# A helical minibinder against an adenylyltransferase

A tryptophan on one of the target's helices marked the binding site, with tyrosines nearby and acidic and basic side chains spread beyond them. The target was an adenylyltransferase from Eubacteriales, possibly a single domain of it, and the binder had 67 residues. Every structure and every effect on binding described here was computed, not measured.

Target sequence: MRNTQEMMDLILNIAKEDARIRAVYLSGSRVDPDATQDKYSDFDIVYIVNEIQSFTKDDHWLDQFGDRLIMQKSVDWYSHQYDYNSNEDFIYLMQFLDGNRIDLTLVDIENVKRRINDKEPRIILLDKDGIDGLHNIEVKDYYYIQKPSKEEFRDCCNEFWWLNTNIAKGLCREELMYVKFFMEHYQMDMFLKMLNWKIGIEYDFSVSTGKCYKYFKRYLSDSDMDRFTNLFPNGEYKEIWDKLLKICEFFHELAITVSTHFNFEYSKEEAENVIEYLKRMQMMA

Starting binder: RFKFLKARIRRAIEKGELLEMVEKLAELYKNGIISYWDFKEASDYIERRTDDPDVKRALKRVYFEIR

The binder's first helix began beside that tryptophan, Trp77, its third lay against the target's His185, Tyr186 and Asp189, and its fourth approached the target's Glu159. Each round altered the template, the best design up to that point. Replaced residues always belong to the binder, and the partners they contact belong to the target.

## Round 1

Arg1 to Phe, Leu28 to Ala, Glu41 to Gln and Phe64 to Lys were a probable wash for predicted binding, and the template stayed. Phe1 kept the contact with Trp77 and added Val75 and His80, Ala28 exchanged Tyr82 for Trp77 and Tyr78, and Lys64 paired with Glu159. However, Gln41 gave up the salt bridge to Lys211, and the binder's Phe4 lost Trp77 and Tyr78. Gains and losses may have cancelled.

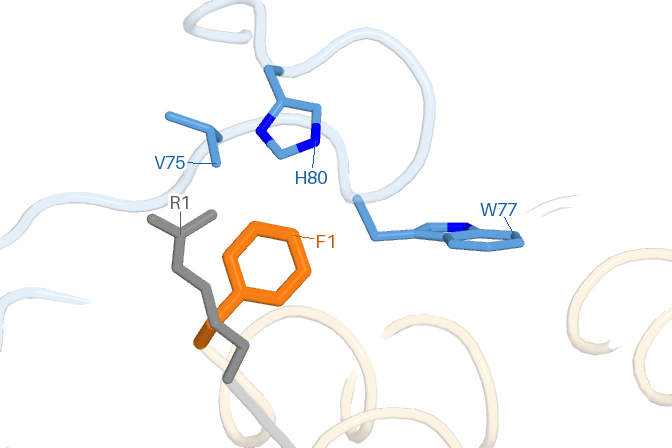
Arg1 to Phe near Val75, Trp77 and His80, with the old side chain gray, the new one orange and target residues blue. In every panel, a dashed line is a polar contact in that particular model; the text follows the consensus of the predictions, so the two can differ.

## Round 2

Relative to the template, Arg11 to His, Glu41 to Leu, Arg49 to Tyr and Arg67 to Trp made a far poorer predicted binder. The variant could not be placed reliably on the target. The original residues had formed salt bridges with Glu88, Lys211, Asp118 and Glu159, respectively, so removing this much charge pairing was a plausible cause.

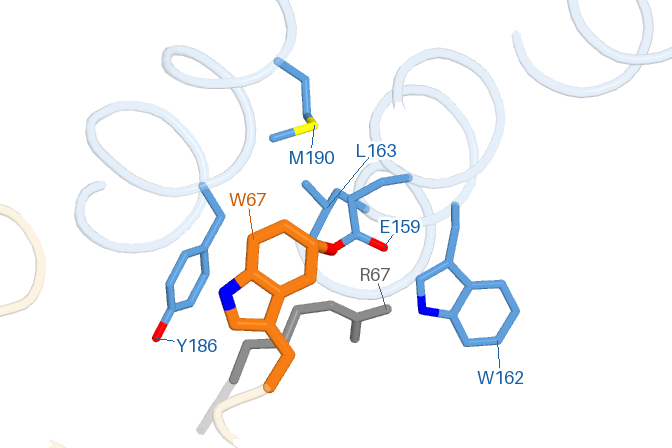
Arg67 to Trp beside the target's Glu159, Trp162, Leu163 and Tyr186.

## Round 3

With Tyr36 to Leu and Glu41 to Asp in place, the binder was expected to bind far more loosely, and its position became uncertain. Tyr36, on helix 3, had rested against His185 and Tyr186 while hydrogen bonding to Asp189. Leucine has neither ring nor hydroxyl, and the shorter aspartate may have struggled to reach Lys211.

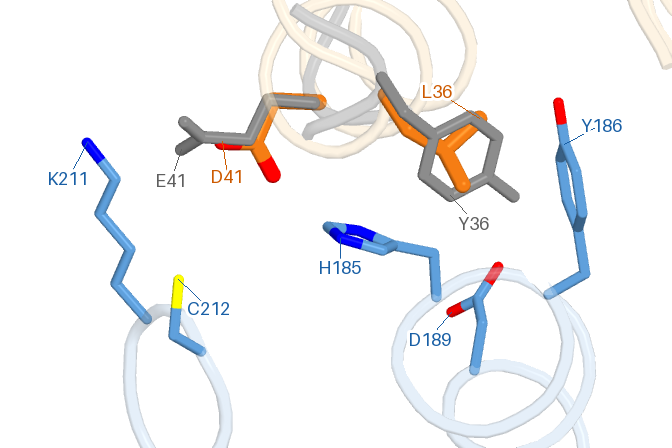
Tyr36 to Leu and Glu41 to Asp with the target's His185, Tyr186, Asp189 and Lys211.

## Round 4

As for Glu47 to Tyr and Tyr63 to Val, predicted binding was far weaker than the template's, with no dependable arrangement of the complex. Removing the like-charge approach of Glu47 to Glu152 might have been useful. But Tyr63, on helix 4, had lain against Tyr186 and hydrogen bonded to Glu159, a role that valine is probably too short and nonpolar to fill.

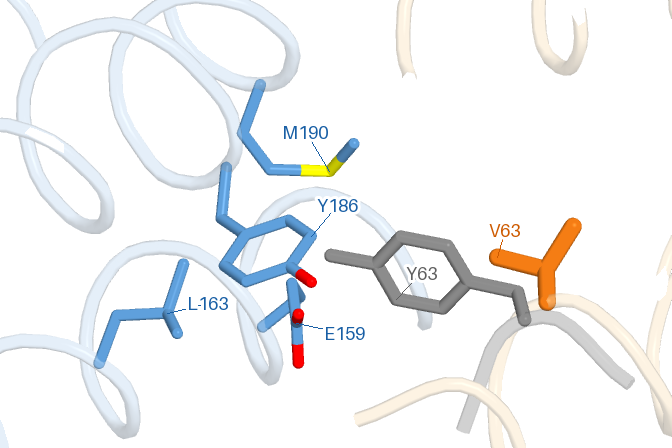
Tyr63 to Val facing the target's Glu159, Leu163, Tyr186 and Met190.

## Round 5

Leu28 to Gln and Arg48 to Asn brought a probable large impairment, leaving the modelled placement unresolved. Leu28 had offered Tyr82 a nonpolar surface, while Arg48 had touched Gln146 and hydrogen bonded to the backbone of Tyr142. Added polarity at the first position or lost reach at the second could have been responsible.

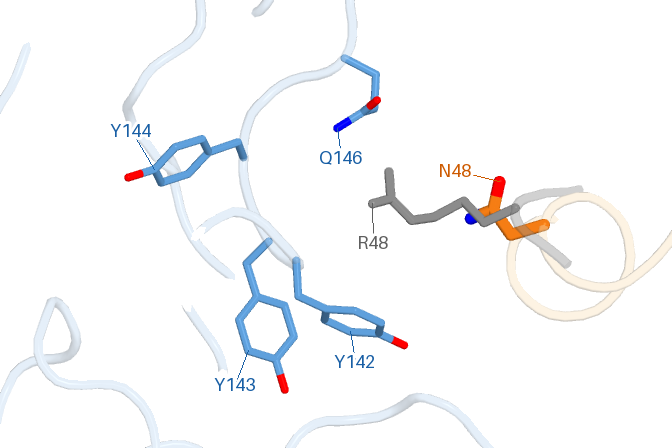
Arg48 to Asn near the target's Tyr142, Tyr144 and Gln146.

## Round 6

Compared with the template, Arg1 to Pro and Ala7 to Pro made a better predicted binder, which became the new template. Pro1 kept the contact with Trp77, and Pro7 added Ile91 to the alanine's contact with Asp89. Elsewhere, the binder's Leu28 shifted from Tyr82 to Tyr78, and its Arg49 paired with Glu120. Proline often disrupts helices, but here its compact rings may have fitted the nonpolar surface well. Neither replacement was tested alone.

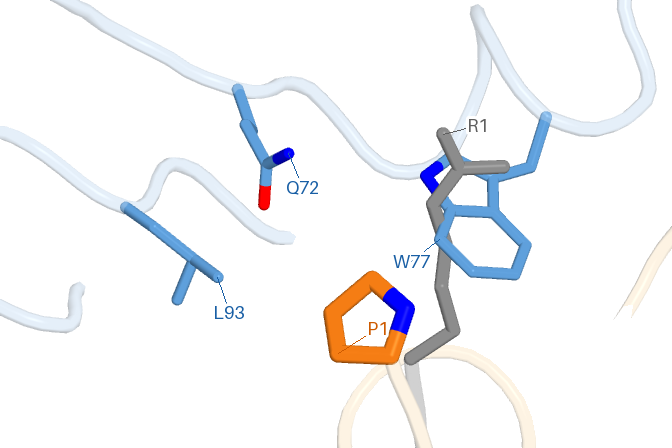
Arg1 to Pro beside the target's Gln72, Trp77 and Leu93.

## Round 7

Once Arg8 to Ala and Tyr36 to His were introduced, the binder was predicted to bind more loosely, and the template was retained. Neither arginine nor alanine at position 8 held a steady contact in this setting. His36 still lay against His185 and Tyr186 but lost Asp189, suggesting that a smaller ring could do only part of tyrosine's job.

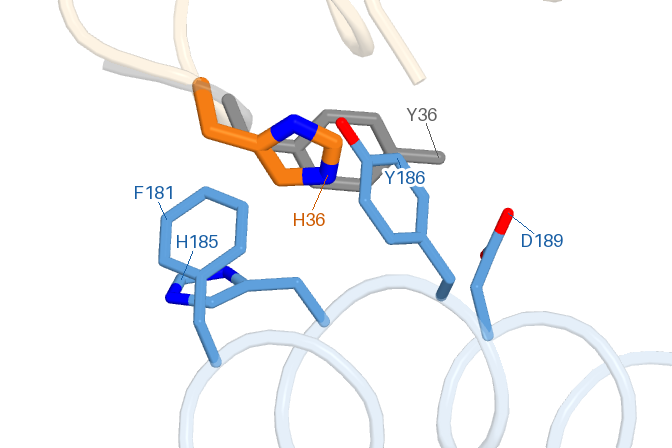
Tyr36 to His among the target's Phe181, His185, Tyr186 and Asp189.

## Round 8

In the case of Leu28 to Gln and Arg49 to Glu, computed binding fell far below the template's. Gln28 lost the leucine's contact with Tyr78. Glu49, on helix 3, kept the hydrogen bond to Tyr142 and touched Lys119, but it gave up the salt bridge to Glu120 and brought negative charge close to Asp118. Repulsion from this acidic loop probably contributed.

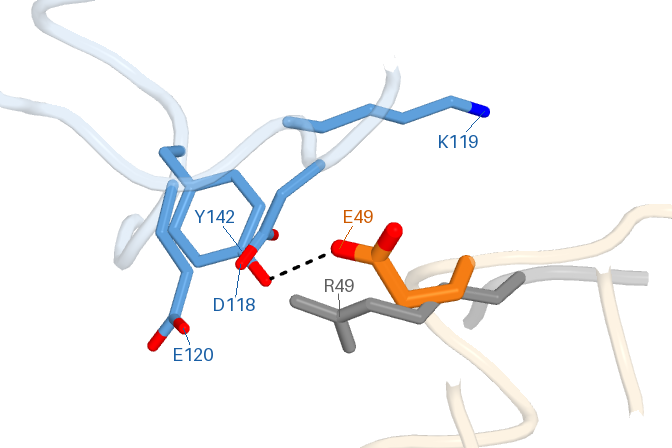
Arg49 to Glu against the target's Asp118, Lys119, Glu120 and Tyr142.

## Round 9

Arg11 to Tyr, Glu14 to Asp, Tyr36 to Arg and Arg67 to Gln amounted to a probable severe impairment, and no reliable complex was modelled. Arg11 and Glu14 had both met Arg114, the glutamate through a salt bridge. The terminal Arg67 had paired with Glu159 while lying along Leu163 and Tyr186. With the Tyr36 ring also gone, several regions were disturbed and no single cause could be identified.

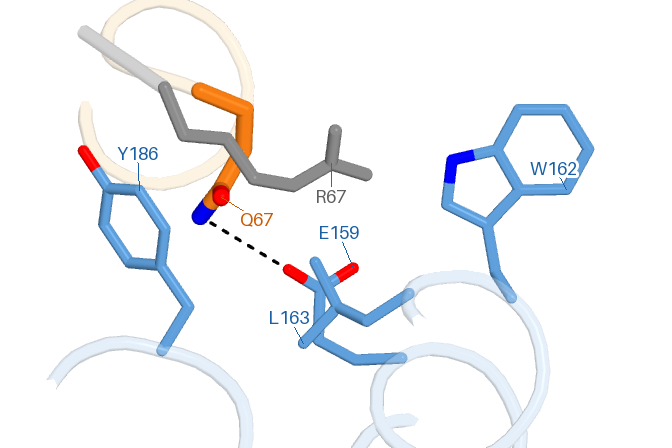
Arg67 to Gln near the target's Glu159, Trp162, Leu163 and Tyr186.

## Round 10

Set against the template, Arg11 to Glu and Glu41 to Asp made a far poorer predicted binder. Glu11 still touched Arg114 and removed a like-charge approach, yet formed no salt bridge. Asp41 only grazed Lys211, and the binder's Arg49 lost its pairing with Glu120. Acidic Glu88 nearby may have disfavored Glu11, but the contacts did not fully explain so large a loss.

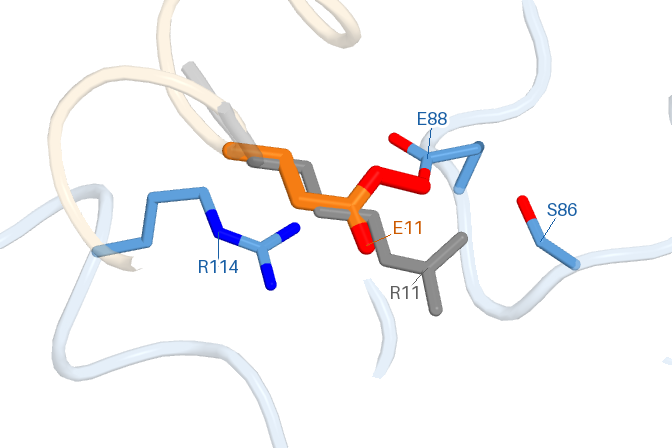
Arg11 to Glu with the target's Ser86, Glu88 and Arg114.

## Round 11

Carrying Ile34 to Phe and Tyr36 to Arg, the binder was expected to bind far more loosely and found no settled position. Ile34, in the loop before helix 3, had touched Trp77, where a bulkier ring may not have fitted. Arginine could in principle pair with Asp189, but it may have been a poor substitute for tyrosine against His185 and Tyr186.

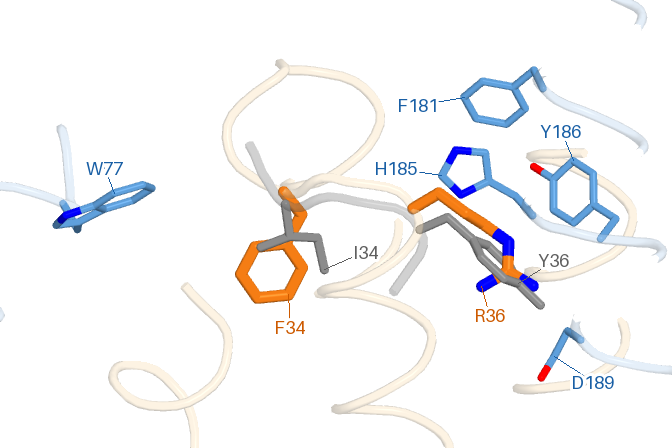
Ile34 to Phe and Tyr36 to Arg with the target's Trp77, His185, Tyr186 and Asp189.

## Round 12

For Pro1 to Trp and Lys6 to Glu, modelled binding was far looser than the template's. Trp1 made no lasting contact where proline had met Trp77, and Glu6 turned a salt bridge with Glu120 into a like-charge approach. The binder's Lys60 also lost Asp155. Since an aromatic residue at position 1 had been tolerated in round 1, the charge reversal was the likelier cause.

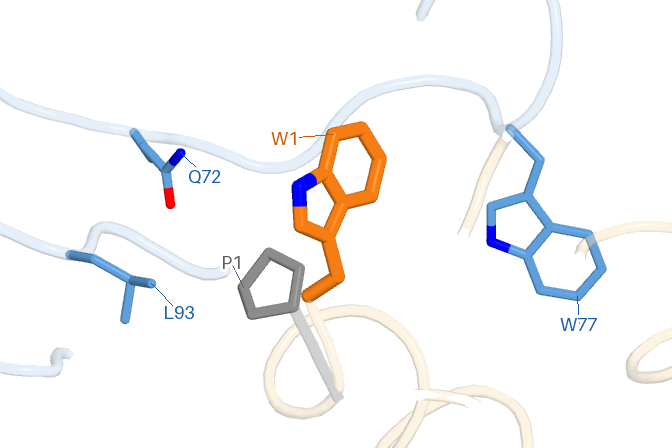
Pro1 to Trp near the target's Gln72, Trp77 and Leu93.

## Round 13

Pro7 to Arg, Tyr29 to Ser, Arg49 to Phe and Arg67 to Val gave a probable large impairment, with too uncertain a structure to show new contacts. The replacements removed the proline that lay on Ile91, the tyrosine that hydrogen bonded to Tyr186, and the arginines that paired with Glu120 and Glu159. As in round 2, leaving acidic target residues without these partners may have been costly.

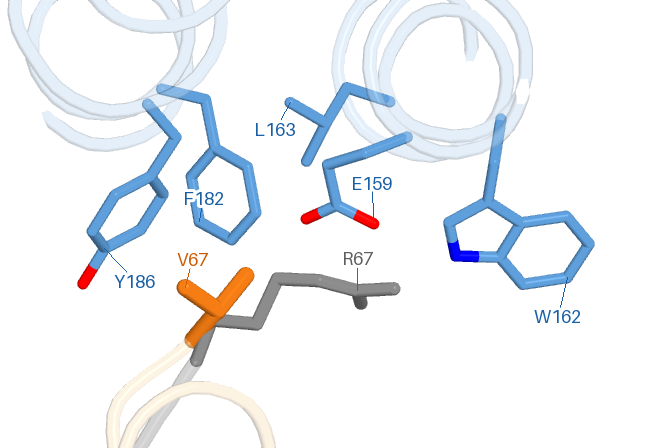
Arg67 to Val beside the target's Glu159, Trp162, Leu163 and Tyr186.

## Round 14

Relative to the template, Lys6 to Phe, Arg8 to Ile, Glu41 to Gln and Tyr63 to Gly made a far poorer predicted binder, which could not be positioned with confidence. Arg8 had held no steady contact, and Gln41 had been tolerated in round 1. Suspicion therefore fell on the loss of Lys6 opposite Glu120 and of Tyr63 against Glu159 and Tyr186. Glycine may also have loosened helix 4.

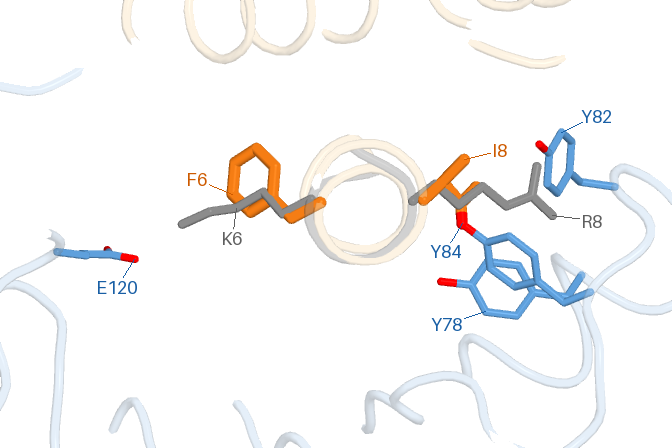
Arg8 to Ile and Lys6 to Phe with the target's Tyr78, Tyr82 and Glu120.

## Round 15

With Arg8 to Lys and Arg57 to Ala installed, the binder was predicted to bind much as before, and the template stayed. Lys8 gained a contact with Trp77, while position 57, on helix 4, had no steady partner in either form. Neither arginine appeared to be supporting the template's interface.

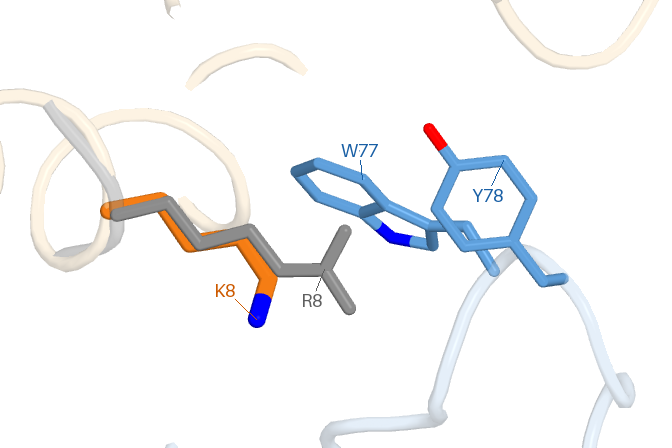
Arg8 to Lys beside the target's Trp77 and Tyr78.

## Round 16

As for Arg8 to Val, Tyr29 to Phe, Asn31 to Asp and Ile33 to Lys, predicted binding was tighter than the template's, and the set was kept. Val8 gained a contact with Tyr82, to which the binder's Leu28 also returned. Phe29 traded the hydrogen bond to Tyr186 for contact with Phe181. Lys33 lay against Gln81, whereas isoleucine had only brushed Trp77, and position 31 still had no steady partner. Better nonpolar packing on the target's aromatic rings may explain the gain, though no replacement was isolated.

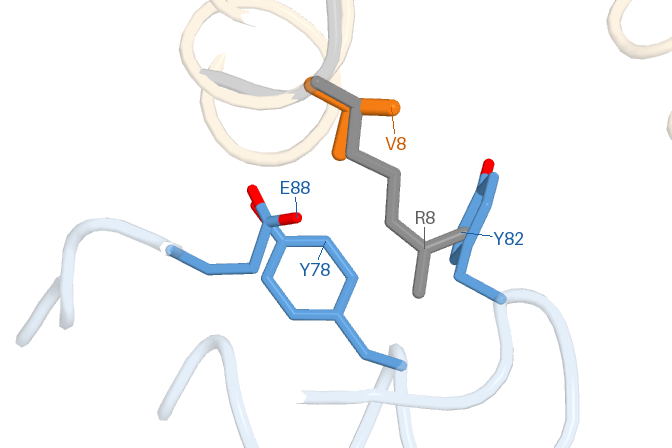
Arg8 to Val near the target's Tyr78, Tyr82 and Glu88.

## The resulting design

The round 16 variant was the best overall. It carried Pro1, Pro7, Val8, Phe29, Asp31 and Lys33, had a confidently modelled interface, and was predicted to bind far better than the starting design.

Final binder: PFKFLKPVIRRAIEKGELLEMVEKLAELFKDGKISYWDFKEASDYIERRTDDPDVKRALKRVYFEIR

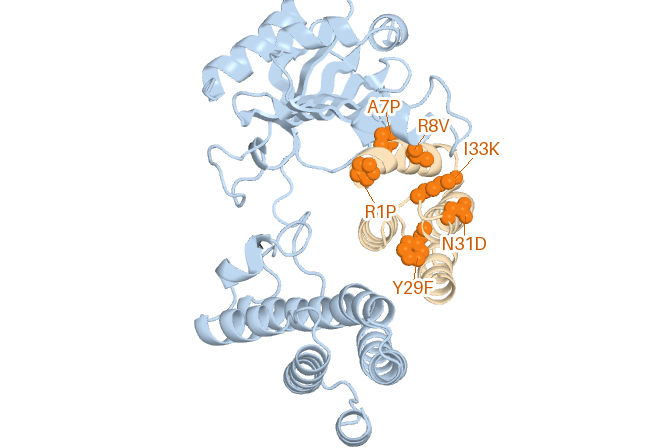
The whole final complex, with the target pale blue, the binder pale orange and side chains that differ from the start as orange spheres.

## What the target wants from a binder

Because replacements always came in groups, preferences at single positions remain inferences. The predictions favored nonpolar binder residues on the target's aromatic and aliphatic surfaces: Pro1 on Trp77, Pro7 on Ile91, Val8 and Leu28 on Tyr82, and Phe29 on Phe181. The binder's Phe4, never replaced, lay among Trp77, Tyr78, Ile91 and Leu93.

They also favored tyrosine at binder positions 36 and 63, where a ring could rest on Tyr186 and a hydroxyl could reach Asp189 or Glu159. Long, basic side chains suited the target's acids: Lys6 for Glu120, Arg11 for Glu88, Arg49 for Asp118 and Glu120, and Arg67 for Glu159. The binder's untested Lys3, Arg10 and Lys40 followed the same pattern.

The changes to avoid, by these predictions, were acidic residues at binder positions 6, 11 and 49, glutamine at 28, aspartate at 41, and the loss of Tyr36, Tyr63 or the basic residues that met the target's acids.